The target was the gliding motility-associated C-terminal domain-containing protein from Hymenobacter busanensis.

Target sequence: MPNVITPNGDGRNDRFAPHGLVGTGWNLVVLNRWGKQVYRCDDYRNDWGAEASAGVYYFMLRNTRLGAKYKGTVEVIR

Starting nanobody binder: QVQLQESGGGLVQAGGSLRLSCAASGSISDDDLVGWYRQAPGKQREFVAISILGIPLYAGSVKGRFTISRDNAKNTVYLQMNSLEPEDTAVYYCNVNKNGVSYWGQGTQVTVSA

Predicted complex (target, then binder):
């Protein structure tokens, strides 16, 4: 899982983009460091992160079909 | 609209346990963010334990001591608090976020004496 993104507009590492999730039915929820939900997507397509403020975020991923769940942190560095 | 009612707070000695309950007036699903937050005097409200997508998340200060759970049949969220410390003294608030709308209870006081 990626643990750092650098959304500076250069097209490189600008988004939270774990390998192999696109088109496979993964739900993503992102919380800020205070526990507030800042993003949700029922079928994540690697499109969160570009506008996110610098800081540490919690992510939660679930795929009900596969019975898989992950959680972790990602740091946004601008 | 969801109404939330907390219960189970009180005065307890350090090392003790309490179980908080939050009864919701409507159904809660795994897609809803549910959680417990606390606010000590003179401090900002901070998250304690959150559950969404069936995945719990805990603040570092309570990890291993507190457990969030829910009973979907009763529309109730719980916080089991073990090994309480005086620093856990605060008003504890239940929160449910449904479809981007946040609902809060009135809070329940937890006081941990040394």
């Amino acid at each position: 899982m990626p643990n750092v993104i650098t959304p500076n507009g250069d097209g490189r590492n600008d988004r939270f983009a774990p390998h192999g999730l696109v088109g496979t039915g993964w739900n993503l929820v992102v919380l800020n460091r205070w526990g507030k939900q800042v993003y949700r997507c029922d079928d994540y397509r690697n499109d969160w992160g570009a506008e996110a403020s610098a800081g540490v975020y919690y992510f939660m991923l679930r795929n009900t079909r596969l019975g898989a769940k992950y959680k972790g942190t990602v740091e946004v560095i601008r | 609209q969801v109404q939330l009612q907390e219960s189970g707070g009180g005065l307890v000695q350090a090392g003790g346990s309490l179980r908080l309950s939050c009864a919701a007036s409507g159904s809660i699903s795994d897609d809803d963010l549910v959680g417990w937050y606390r606010q000590a005097p003179g401090k900002q409200r901070e998250f304690v334990a959150i559950s969404i997508l069936g995945i719990p998340l805990y603040a570092g200060s309570v990890k291993g001591r507190f457990t969030i759970s829910r009973d979907n049949a009763k529309n109730t969220v719980y916080l089991q608090m073990n090994s309480l410390e005086p620093e856990d003294t605060a008003v504890y608030y239940c929160n449910v976020n449904k479809n981007g709308v946040s609902y809060w209870g009135q809070g329940t006081q937890v006081t941990v004496s040394a």

All structures and outcomes here were computed predictions, and none was measured in an experiment.

The first mutant carried two substitutions in the binder's CDR2, L53H and L57W. L53 had rested against the target's V29, M60 and R62, with a backbone hydrogen bond to R62, while L57 had leaned on the target's Y58. The mutant scored below the starting design, our baseline. It had no reliable docking position, so its new contacts were unknown. A polar histidine may have suited the nonpolar patch poorly, or tryptophan may have been too bulky.

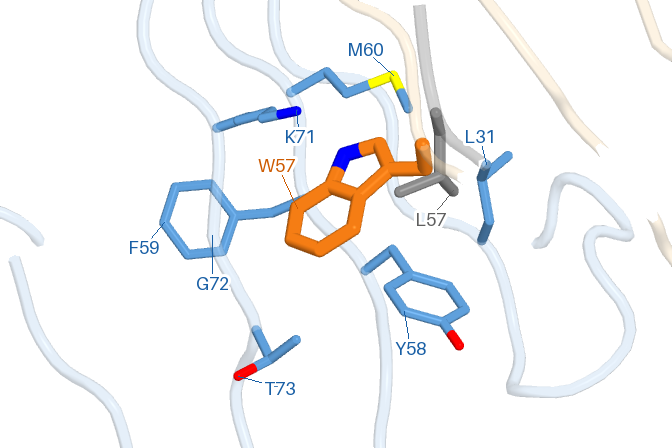
L57W near target residues L31, Y58, M60 and K71, with the old side chain in gray, the new one in orange and the target's residues in blue. Here and below, any dashes link polar atoms that lie close in one sampled model; the text follows the consensus of the predictions, so the two can differ.

Next came D31Y, in CDR1. The aspartate had formed a salt bridge with the target's R62 and a backbone hydrogen bond to its R40. This mutant scored below the baseline and could not be placed with confidence. Tyrosine carries no charge, so losing the salt bridge was a plausible cost.

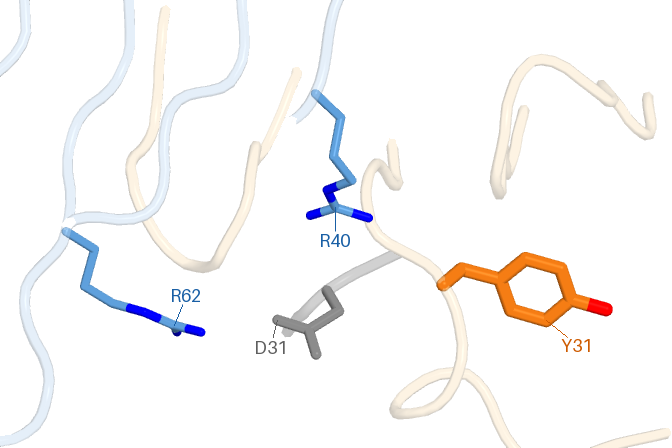
D31Y laid onto the baseline's pose, with target residues R40 and R62.

I52G removed a CDR2 side chain that had sat against the target's V29 and M60. The score fell below the baseline, and the binding geometry was uncertain. Glycine probably left those nonpolar residues less covered, and it may also have loosened the loop.

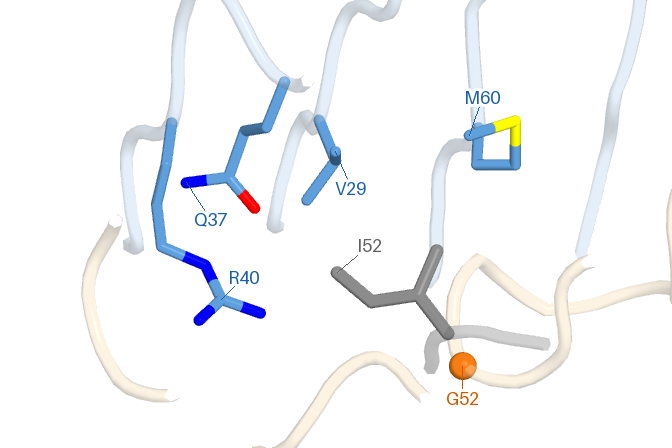
I52G laid onto the baseline's pose, with target residues V29, Q37, R40 and M60.

L57F put an aromatic ring in CDR2, where leucine had touched the target's Y58. It scored below the baseline. Two aromatic rings can pack well together, but only with suitable spacing and angles, and no dependable model emerged to show such a fit.

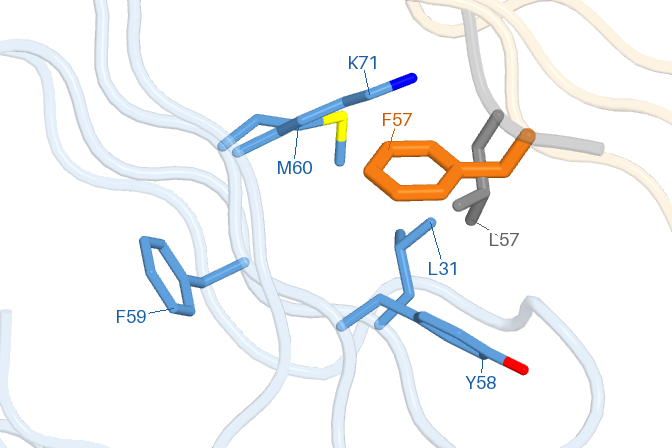
L57F beside target residues L31, Y58, M60 and K71.

Another CDR2 mutant combined I50E and L53F. I50 had covered the target's L31 and G35, and L53 had lain across its V29, M60 and R62. The pair scored below the baseline, with no convincing placement on the target. Burying a charge against leucine is usually costly, although the larger ring at binder position 53 could also have been responsible.

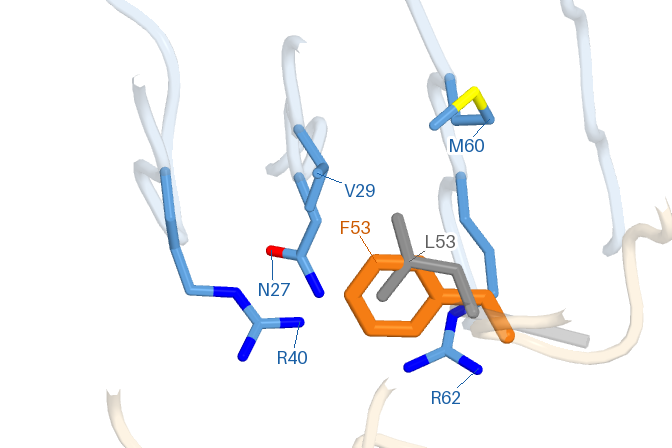
L53F laid onto the baseline's pose, with target residues N27, V29, M60 and R62.

I55L changed only the branching of a CDR2 side chain, one that had nestled against the target's M60, K69 and K71. The mutant came in below the baseline, and its contacts could not be assigned reliably. Since leucine matches isoleucine in size and is similarly nonpolar, shape seemed to matter here.

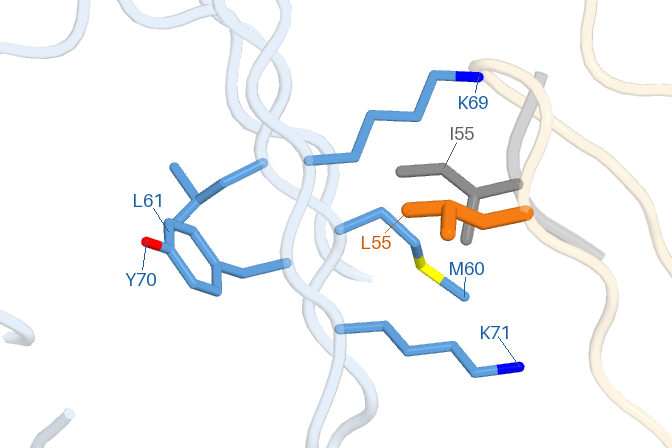
I55L among target residues M60, K69, Y70 and K71.

L33N in CDR1 arrived together with I50F in CDR2. L33 had only grazed the target's L31, G35 and Q37, whereas I50 had packed against the first two. This mutant scored below the baseline and gave no trustworthy pose. The phenylalanine may have crowded its site, but its effect could not be separated from that of the asparagine.

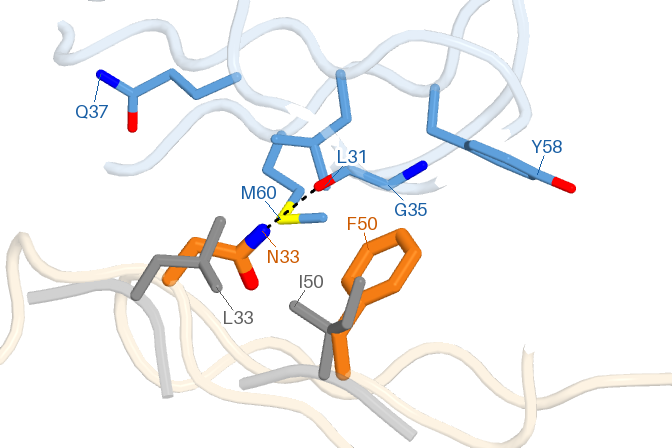
I50F and L33N near target residues L31, G35, Q37, Y58 and M60.

L57I returned to the CDR2 leucine that lay against the target's Y58. Its score was below the baseline, with the docking left unresolved. Moving the branch closer to the backbone may have altered the fit to the tyrosine in this version of the loop.

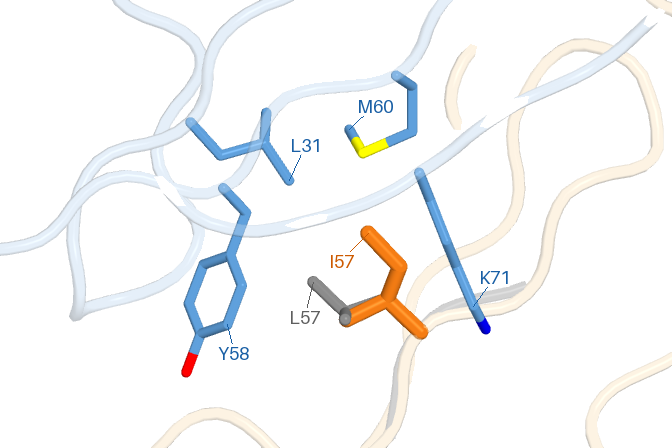
L57I laid onto the baseline's pose, with target residues L31, Y58, M60 and K71.

L33V shortened the CDR1 residue that had brushed the target's L31, G35 and Q37. It scored far below the baseline, and no reliable complex was obtained. Such light contacts did not explain so large a drop. One possibility was that valine, which branches next to the backbone, disturbed the shape of the loop.

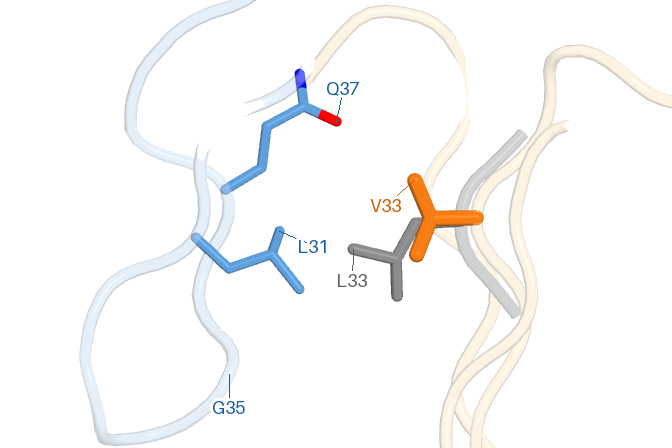
L33V laid onto the baseline's pose, with target residues L31, G35 and Q37.

N97D added a negative charge in CDR3, at a position with no consistent target contact. The mutant scored above the baseline and took its place, so D97 was carried forward. The aspartate had no consistent partner either, although the binder's L53 now also reached the target's N27. Direct contacts therefore offered little explanation. Longer-range attraction to the site's lysines and arginines was one candidate, and a shift in the loops was another.

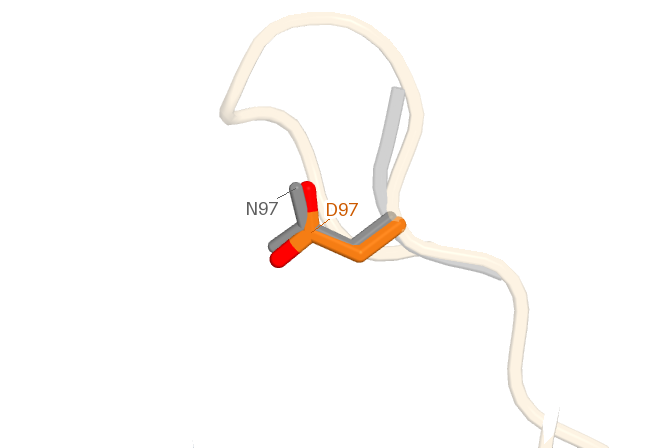
N97D in the binder, with no target residue close enough to be drawn.

On that background, I52V trimmed one carbon from the CDR2 side chain lying against the target's V29 and M60. It scored above the baseline and was kept alongside D97. Valine preserved both contacts. Taken with the glycine result, this suggested that the site favored a compact side chain that still offered some nonpolar surface.

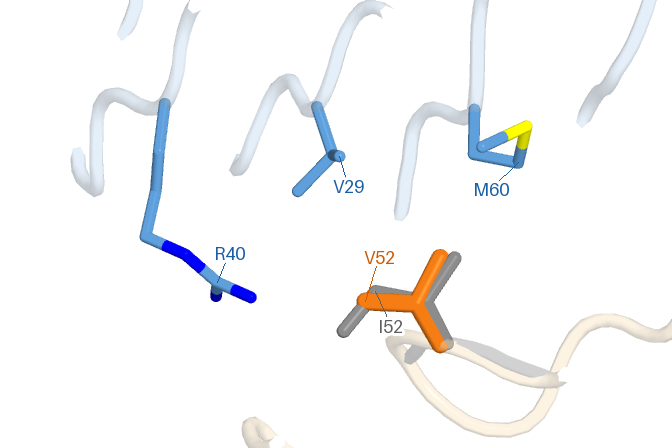
I52V beside target residues V29, R40 and M60.

L53I and I55L then exchanged isomers at two CDR2 positions. L53 had touched the target's N27, V29, M60 and R62, and I55 its M60, K69 and K71. Together they scored below the baseline. I53 gained a backbone hydrogen bond to the target's R62 but lost N27, while L55 no longer packed against the target's K71. The reduced packing was a likely cause, in keeping with the earlier result for I55L alone.

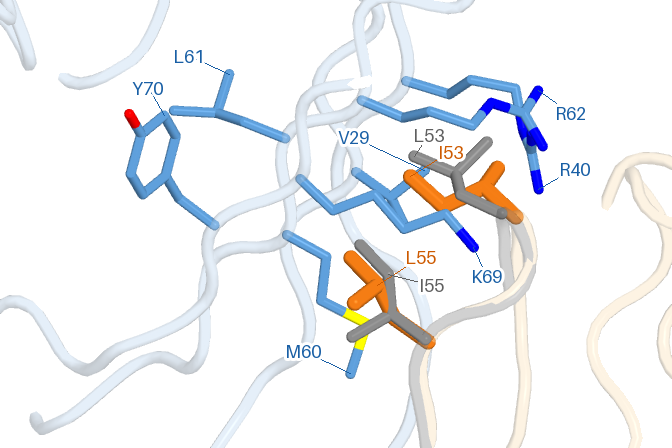
L53I and I55L with target residues V29, M60, R62 and K69.

The next mutant paired D31S in CDR1 with I55V in CDR2. D31 had supplied a salt bridge to the target's R62 and a backbone hydrogen bond to its R40, while I55 had met the target's M60, K69 and K71. The score dropped far below the baseline. Serine kept only the backbone bond, whereas valine retained the isoleucine's partners. That pointed toward the missing salt bridge, though looser packing by the smaller valine could have contributed.

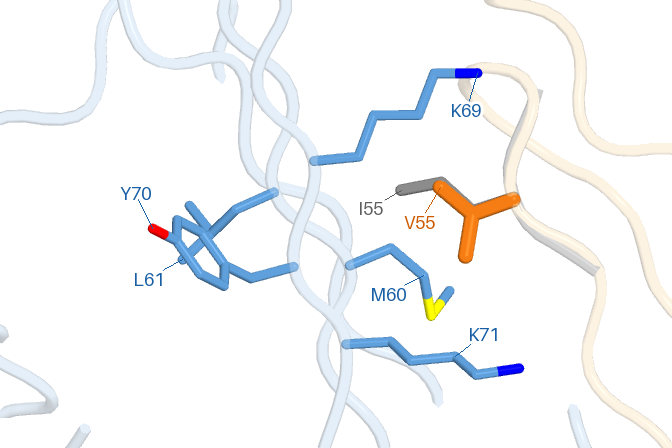
I55V among target residues M60, K69, Y70 and K71.

P56G and L57I altered neighbors in CDR2. The proline's backbone had hydrogen-bonded to the target's K71, and the leucine had rested on its Y58. This mutant scored about level with the baseline and was not kept. G56 preserved the backbone bond, and I57 touched the target's L31 and M60 as well as Y58. Elsewhere, binder D30 gained a salt bridge to target R62 and binder L33 packed against target Q37, but the binder's framework Y37 lost its hydrogen bond to the backbone of target G35. Gains and losses may have cancelled.

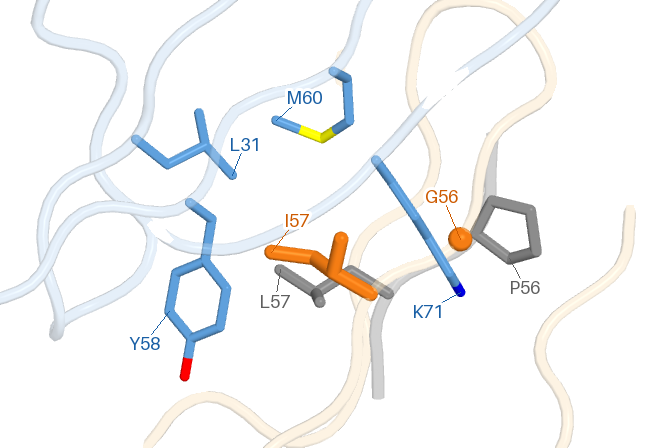
L57I and P56G with target residues L31, Y58, M60 and K71.

L33N was then tried alone, replacing the CDR1 leucine that skimmed the target's L31, G35, Q37 and R40. The score was essentially unchanged, and the baseline stayed as it was. The asparagine hydrogen-bonded to the target's Q37 and R40, and the binder's V52 picked up a contact with target L31. Polar groups must give up water to bond with each other, which may be why the new bonds brought no net gain.

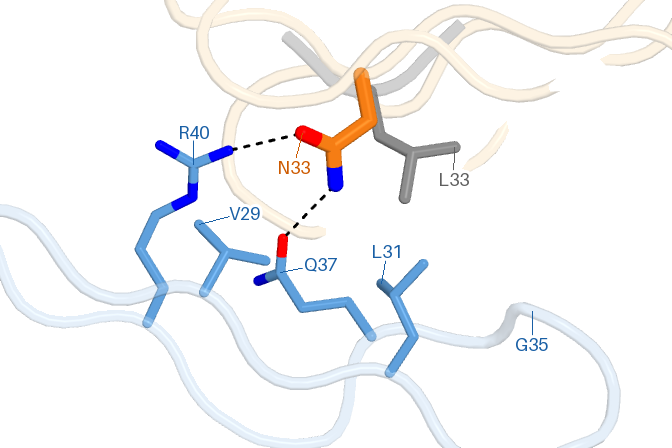
L33N near target residues L31, G35, Q37 and R40.

D31Y and L33N next appeared together in CDR1. They replaced the aspartate that bonded to the target's R62 and R40, and the leucine that lightly touched its L31, G35, Q37 and R40. The combination scored above the baseline, and both substitutions were carried forward with V52 and D97.

On the target, the new tyrosine hydrogen-bonded to N27 and D42, packed against N27, V29, R40 and D42, and made backbone hydrogen bonds to Q37 and R40. N33 lay against the target's Q37 and bonded to it and to the backbone of G35. The binder's D30 now packed against target R62 and took over the salt bridge, while binder Y37 moved its hydrogen bond from the backbone of target G35 to that of W34. Since L33N alone had been neutral, the tyrosine appeared to help in this setting, perhaps because D30 covered for the lost charge. It had lowered the score of the starting design, so its benefit probably depended on N33, the earlier substitutions, or both.

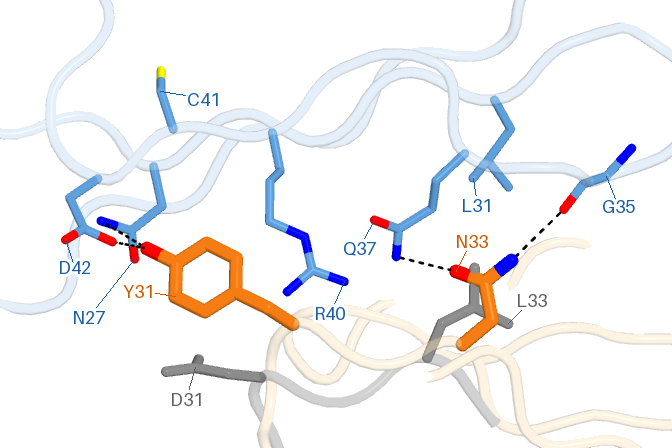
D31Y and L33N with target residues N27, G35, Q37, R40 and D42.

D97N restored the original CDR3 residue, replacing an aspartate that made only glancing contact with the target's K36 and Q37. It scored far below the baseline. The asparagine had no regular partner. Binder Y31 lost its contacts with target N27 and binder D30 stopped packing against target R62, although the binder's Y37, F47 and L53 gained contacts. Aspartate had now outscored asparagine in two backgrounds, which suggested that its charge mattered, possibly through attraction to the target's K36.

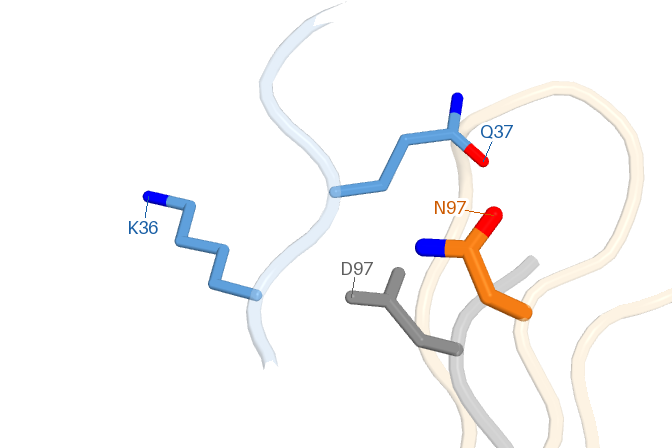
D97N near target residues K36 and Q37.

Y31S in CDR1 was combined with N99V in CDR3. Y31 had engaged the target's N27, V29, Q37, R40 and D42, and N99 had hydrogen-bonded to its R40. The result was a score below the baseline. Serine kept just the backbone bond to target R40, and valine found no lasting contact. The binder's D30 also let go of target R62, while contacts shifted around binder N33, Y37 and F47. Both substitutions removed interactions, so either could have caused the decline.

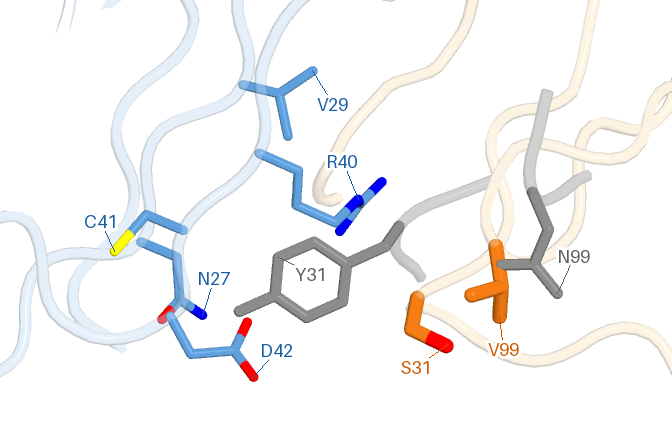
Y31S and N99V with target residues N27, V29, R40 and D42.

P56R replaced the CDR2 proline whose backbone bonded to the target's K71. This mutant scored far below the baseline. The backbone bond survived and binder Y37 regained its bond to target G35, but in CDR1, Y31 lost its packing against target V29 and its backbone bond to target Q37, and N33 no longer packed against that glutamine. Glycine had been tolerated at position 56, at least alongside L57I, so losing proline seemed an incomplete explanation. Arginine's bulk, or its positive charge near the target's K71, may have shifted the binder.

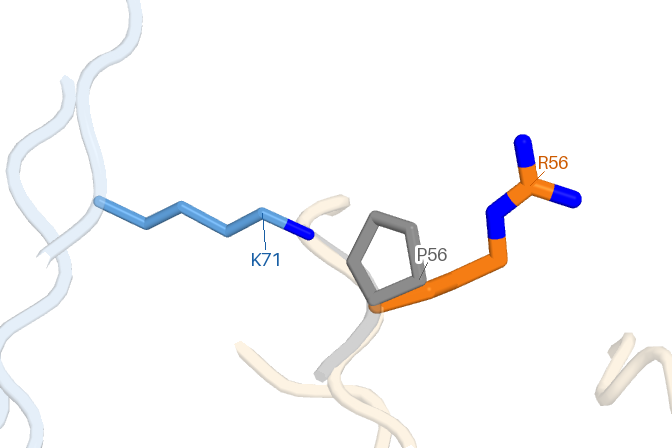
P56R beside target residue K71.

The best design overall therefore carried D31Y, L33N, I52V and N97D. It scored far above the starting nanobody, and its interface was predicted with moderate confidence.

Final sequence: QVQLQESGGGLVQAGGSLRLSCAASGSISDYDNVGWYRQAPGKQREFVAISVLGIPLYAGSVKGRFTISRDNAKNTVYLQMNSLEPEDTAVYYCNVDKNGVSYWGQGTQVTVSA

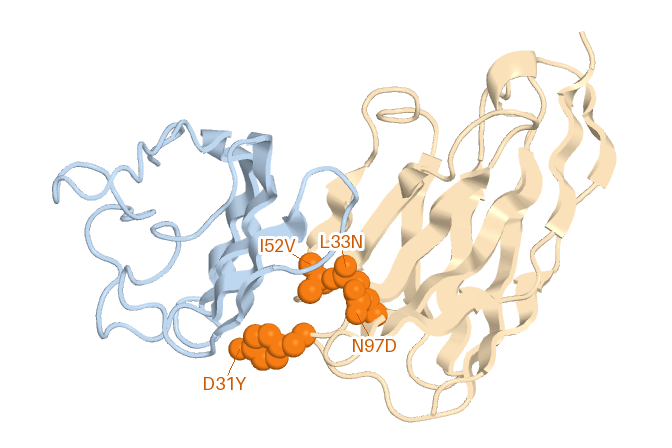
The whole final complex, with the target in pale blue, the binder in pale orange and the side chains that differ from the start as orange spheres.

So what did this target want from a binder? The predictions favored a closely fitted, nonpolar CDR2 lying across the target's V29, L31, Y58 and M60. That meant isoleucine at binder position 50, a compact valine at 52, leucine at 53, isoleucine at 55 and leucine at 57, with framework F47 also meeting the target's Y58. The backbones of binder G54 and P56 added hydrogen bonds to the target's K69 and K71.

Beside that patch, the predictions favored polar and acidic residues. In CDR1, tyrosine at 31 together with asparagine at 33 engaged the target's N27, Q37, R40 and D42, while binder D30 and D32 formed salt bridges with target R62 and R40, respectively. In CDR3, N99 bonded to the target's R40, and aspartate was preferred at 97 despite hardly touching the target.

The changes to avoid, by these predictions, were arginine at binder position 56, valine at 33, glycine at 52, leucine at 55 and a return to asparagine at 97. Every mutant with an aromatic ring at 50, 53 or 57, a glutamate at 50 or a serine at 31 also scored below its baseline, although among these only L57F was tested alone.